Mutations in a nanobody directed at a Lactobacillus SLAP domain-containing protein

The surface that this nanobody covers on its target, a SLAP domain-containing protein from Lactobacillus, is built mostly from loops, with small contributions from a strand and a helix. It is rich in arginine and lysine, interspersed with polar, aromatic and aliphatic side chains. All structures and binding effects described here were computed, and none has been tested experimentally.

Target sequence: MKVSNTTSYYILKRNSFVYDKHGKVIKRHGRHVLIRKGSRITLHSAKAIKINGKKFYTLKSGELIKARNVKNIVAK

Starting nanobody sequence: QLQLVESGGGLVQAGGSMRLSCAASGSIILKLMGWHRQAPGKQRELVAAISGDDTDYDDSVKGRFTISRDNTKNTVYLQMNSLKVEDTAVYYCARLGTYGGYYDYWGQGTQVTVSS

A model of the two together, with the target as the first chain:
């Protein structure tokens, strides 16, 4: 699925943990990594992937976020 | 200041269930909340954390414990199933601080004792 970046963008509708490619939550120095509600995010692909029954989007960094936390805003 | 008050602890037989509550005096909607525990002679350890719908669990409790919250009541819950004697500890509710991933608001704790 191709992502159009001229008429839409993605934001988090709630705070989100960041996950590795296996769906495990990422901690740095023993601390959870958070992306805050309202953050504008860039997805590597608009196609969600499924890990253990849960849907994730891949960020441009290669890290994952849960798809249910993401809202696609169609704007001009 | 934010106050966190835990309740729901007590004595339970191994294999049993218990639900802990953590009432907050202020909003927790945008905050990372966690349950920690400290067994006698051990360091305090994170048991479960919640931010929005995202959760994380220590491997020792995964599949047995469930963290949840009710934003309208400013309350965080820990549902503990299939309890083991090694789950015996004082359980603390905590809120993550603004910077850096450490908890800076703590409740007084509630004792959970699992008997064999």

Residues are numbered sequentially along each chain, without an antibody numbering scheme. Each variant was made from the running best and compared with it, beginning with the starting nanobody, which could not be placed reliably on the target.

G101S, in CDR3, was predicted to leave binding essentially unchanged. Adding a small hydroxyl-bearing side chain left the nanobody's placement just as uncertain, so there were no contacts to interpret, and Gly101 stayed.

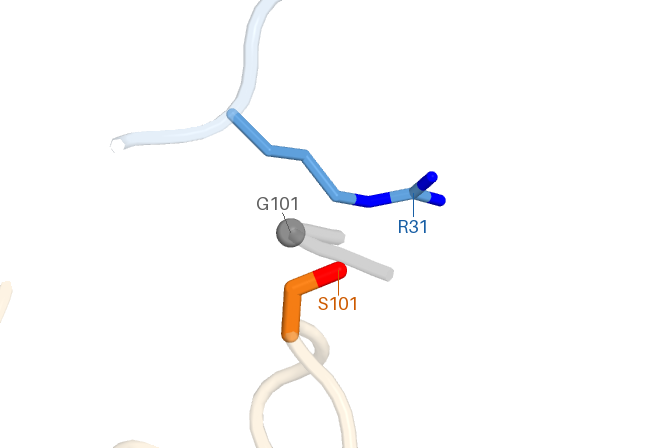
G101S is shown with target Arg31, with the old side chain in gray, the new one in orange and the target in blue. Only one of the repeated predictions is pictured each time, with dashes for its possible hydrogen bonds; the discussion ignores those that don't recur across predictions.

G52D, in CDR2, was predicted to strengthen binding. The nanobody now took up a defined position, with its Asp52 lying against target Arg14 and Asn15 and hydrogen bonding to the Asn15 backbone. A carboxylate probably suited this basic neighborhood, and the variant became the running best.

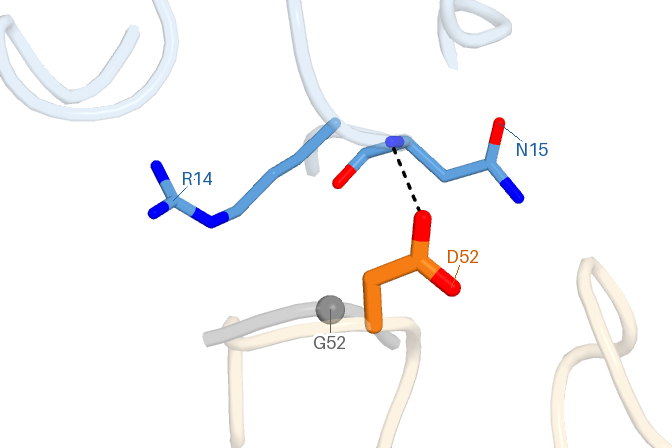
G52D is shown with target Arg14 and Asn15.

L30K, in CDR1, was predicted to weaken binding greatly. Nanobody Leu30 had rested against target Lys37 while its backbone hydrogen bonded to target Asn15. With lysine there was no dependable model of the complex, perhaps because the new positive charge was repelled by Lys37.

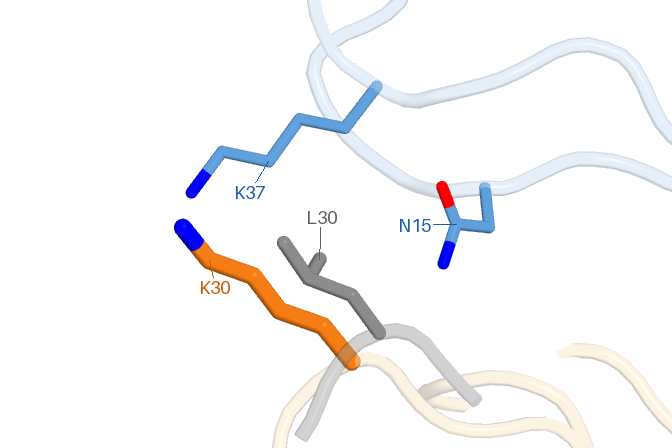
L30K is shown with target Asn15 and Lys37.

With L32H, also in CDR1, computed binding went down sharply. The nanobody's leucine had lain against the rings of target Phe17 and His32, and the variant had no settled placement. A polar imidazole was presumably a poor substitute in this largely nonpolar contact.

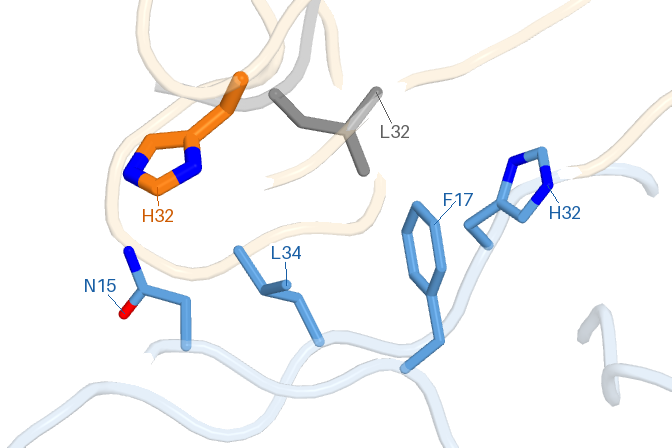
L32H is shown with target Asn15, Phe17, His32 and Leu34.

D56P, in CDR2, was computed to be highly unfavorable. Nanobody Asp56 had contacted target Val25 and His32, hydrogen bonded to that histidine and formed a salt bridge with target Lys27. Proline can supply neither polar interaction and restricts the backbone, which may explain why the binding mode became uncertain.

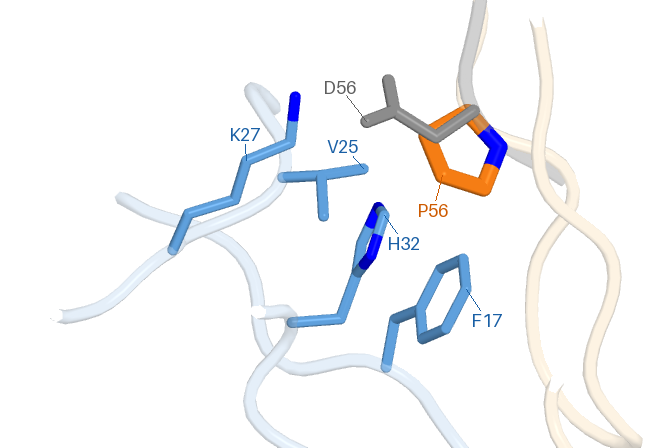
D56P is laid onto the earlier design's pose, with target Val25, Lys27 and His32.

D54F, in the same loop, was predicted to impair binding severely. Nanobody Asp54 had sat against target Phe17, hydrogen bonding to its backbone and to target Tyr19 and Asn69. The variant could not be positioned reliably, probably because a phenyl ring is bulkier and cannot maintain those bonds.

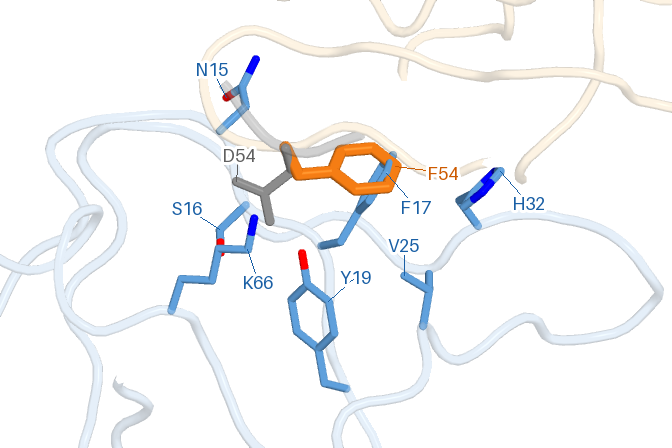
D54F is laid onto the earlier design's pose, with target Ser16, Phe17, Tyr19 and Lys66.

S51W, also in CDR2, was predicted to diminish binding. The nanobody's small serine had touched target Phe17, whereas tryptophan left no trustworthy arrangement to inspect. The indole may have been too large for the space.

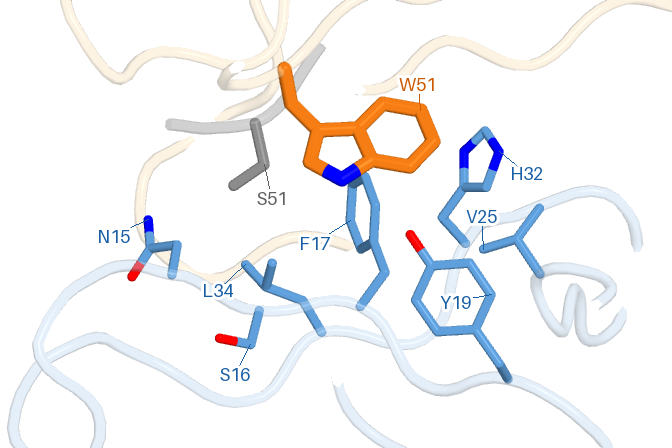
S51W is shown with target Asn15, Ser16, Phe17 and Leu34.

L30N was predicted to improve binding and joined G52D in the running best. Nanobody Asn30 only grazed target Asn15, giving up leucine's contact with target Lys37 and the backbone hydrogen bond, while nanobody Asp54 lost contact with target Ser16. These losses do not explain the gain, although a neutral polar residue may simply have suited the polar surroundings.

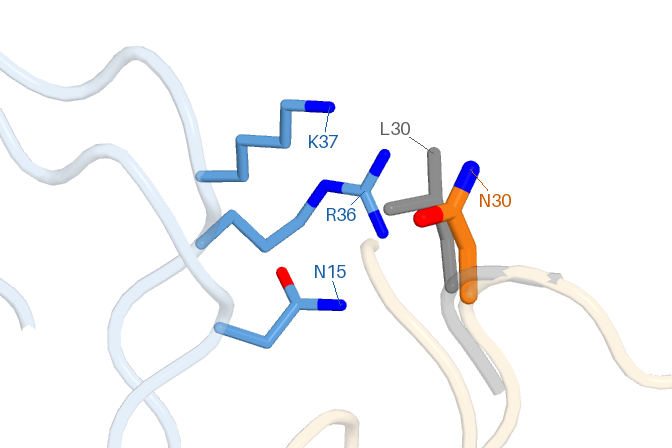
L30N is shown with target Asn15, Arg36 and Lys37.

D54F, repeated with Asn30 in place, again sent computed binding steeply down. The nanobody's aspartate had still been hydrogen bonded to target Tyr19, Asn69 and the Phe17 backbone, and phenylalanine again left the complex poorly defined.

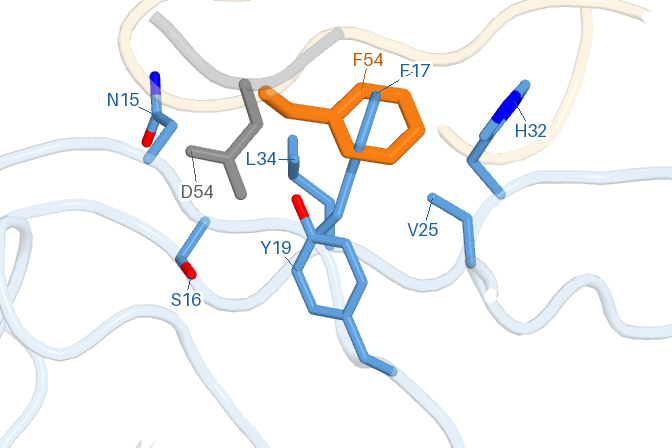
D54F is laid onto the pose of the earlier Asn30 design, with target Ser16, Phe17 and Tyr19.

D56E was predicted to weaken binding markedly. Glutamate kept the charge with which nanobody Asp56 had engaged target Lys27 and His32, yet no clear binding mode emerged. Since it differs only by a methylene group, the reach and geometry of the carboxylate appeared to matter.

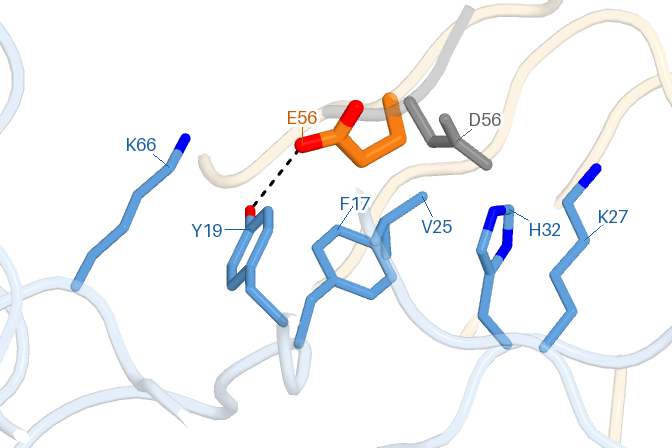
D56E is shown with target Val25, Lys27 and His32.

D56W was computed to be strongly unfavorable. It put a large neutral ring where aspartate had fitted against target Val25 and His32 and paired with Lys27. The nanobody's position became uncertain, plausibly through both crowding and the loss of charge.

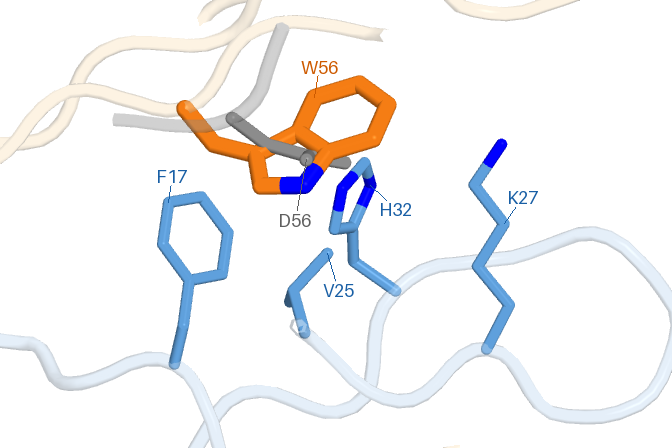
D56W is shown with target Phe17, Val25, Lys27 and His32.

S51R was predicted to diminish binding drastically. Serine's contact with target Phe17 gave way to a complex that could not be modeled with confidence. A long, positively charged side chain was probably hard to accommodate against so basic a surface.

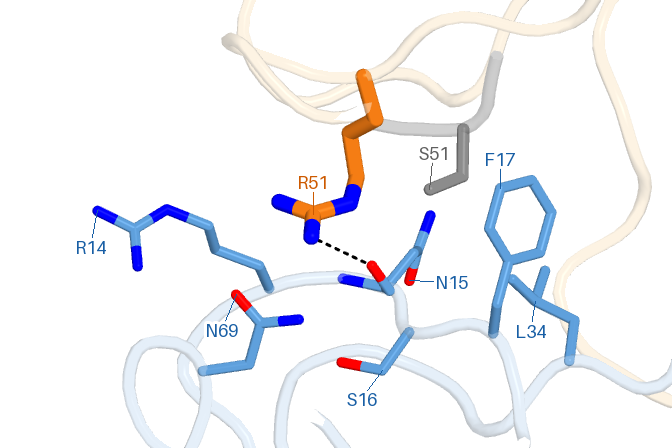
S51R is shown with target Arg14, Asn15, Phe17 and Leu34.

With D52N, computed binding went down. Nanobody Asn52 still touched target Arg14 but lost aspartate's packing and hydrogen bonds with target Asn15, although nanobody Asn30 now leaned on that residue. Because the amide is nearly the same size as the acid, the carboxylate itself seemed to be useful, and Asp52 stayed.

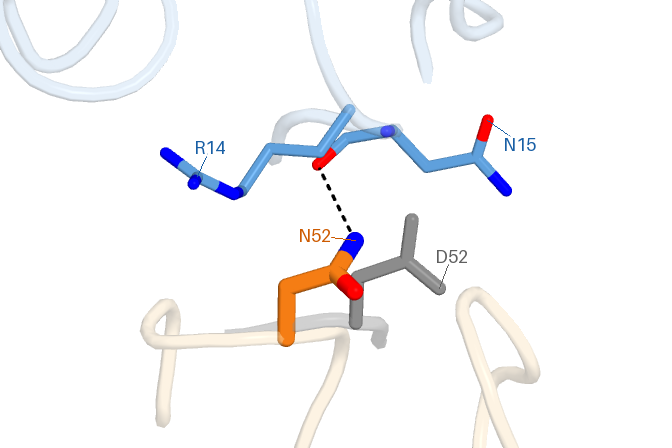
D52N is shown with target Arg14 and Asn15.

S51L was predicted to boost binding substantially and was carried forward. Where serine had reached only target Phe17, nanobody Leu51 lay along Asn15, Ser16 and Phe17. The nanobody shifted, and its Asn30 settled against target Arg14 and Asn15, hydrogen bonding to the Asn15 backbone. In exchange, nanobody Leu32 lost contact with target His32, nanobody Asp52 lost its bond to the Asn15 backbone, and nanobody Asp53 lost a salt bridge to target Arg68. Leucine probably offered more nonpolar surface than serine without tryptophan's bulk or arginine's charge.

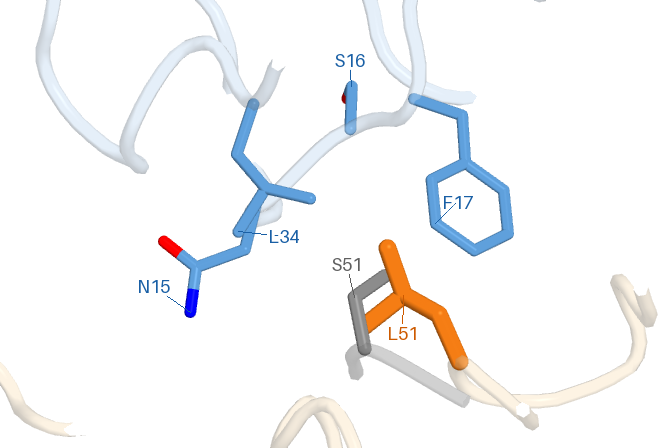
S51L is shown with target Asn15, Ser16, Phe17 and Leu34.

D56Y was predicted to impair binding greatly. Tyrosine kept aspartate's contacts with target Val25 and His32 but hydrogen bonded to target Lys27 instead of His32. Nanobody Leu32 and Leu51 gained contacts with target His32 and Leu34, respectively, and target Arg31 traded packing against nanobody Tyr102 for a hydrogen bond to the nanobody's Gly97 backbone. The additions apparently could not make up for what was lost.

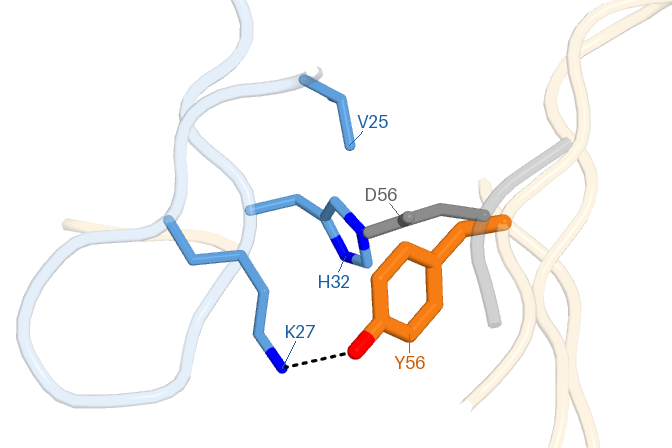
D56Y is shown with target Val25, Lys27 and His32.

Computed binding fell far with D56R. The arginine touched target Val25 but retained neither the packing nor the hydrogen bond with target His32. As the nanobody moved, its Leu32, Thr98 and Tyr99 met target His32, Leu34 and Arg28, respectively, while its Leu51 parted from target Asn15 and its Tyr102 no longer rested on target Arg31. Extra length and a reversed charge near target Lys27 were plausible causes.

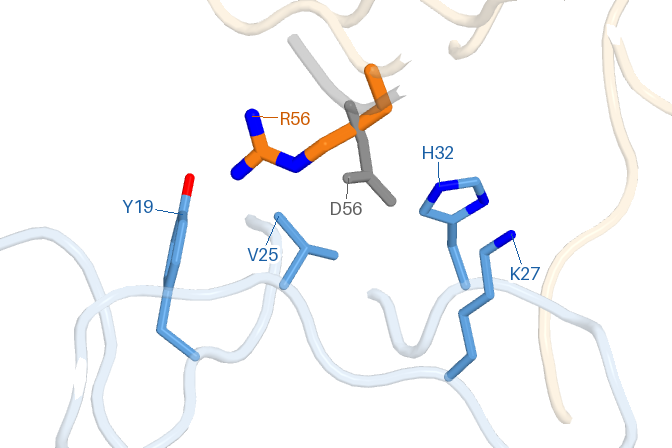
D56R is shown with target Tyr19, Val25, Lys27 and His32.

A49H, in CDR2, was computed to be very unfavorable. The nanobody's alanine had only brushed target His32, whereas histidine pressed against it and formed a hydrogen bond. Nanobody Leu32, Leu51 and Asp54 also gained interactions, but packing was lost between nanobody Asn30 and target Arg14 and between nanobody Tyr102 and target Arg31. The contacts do not readily account for so large a drop.

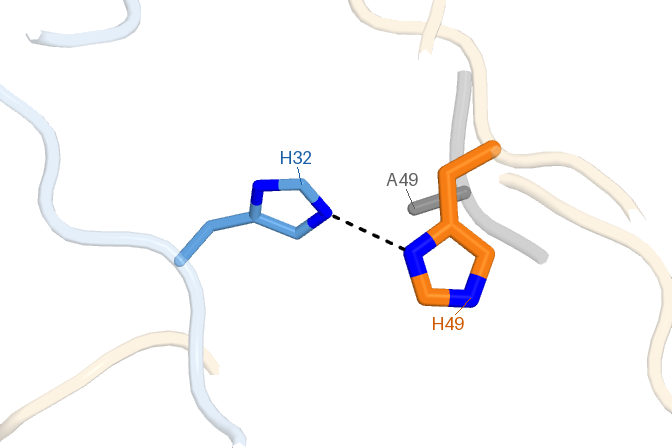
A49H is shown with target His32.

The best design overall carried L30N, S51L and G52D. It had a confidently modeled interface and was predicted to bind far more strongly than the starting nanobody.

Final nanobody sequence: QLQLVESGGGLVQAGGSMRLSCAASGSIINKLMGWHRQAPGKQRELVAAILDDDTDYDDSVKGRFTISRDNTKNTVYLQMNSLKVEDTAVYYCARLGTYGGYYDYWGQGTQVTVSS

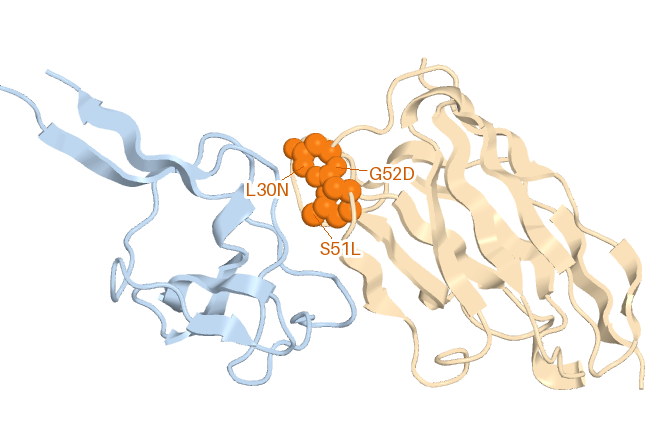
The whole final complex is shown with the target in pale blue, the nanobody in pale orange and the side chains that differ from the start as orange spheres.

On this target, the predictions favor a binder that surrounds target Phe17 with medium-sized aliphatic side chains, here Leu32 and Leu51, and presents short acidic ones from CDR2. In the final model, nanobody Asp54 touched target Phe17 and formed a salt bridge with target Lys66, while nanobody Asp56 fitted against target Val25 and His32 and hydrogen bonded to the latter. Aspartate was also preferred at nanobody position 52, though that comparison preceded the shift and it was not among the main final contacts. Neutral, polar Asn30 in CDR1 covered target Arg14 and Asn15. CDR3 completed the interface, with the backbones of Gly97, Thr98 and Gly100 hydrogen bonding to target Arg36 and Tyr102 engaging target Arg31.

The predictions argue against positive charge at nanobody positions 30, 51 and 56, aromatic bulk at 51, 54 and 56, and histidine at 32 or 49. At position 56 they favor aspartate over every replacement tried, even glutamate.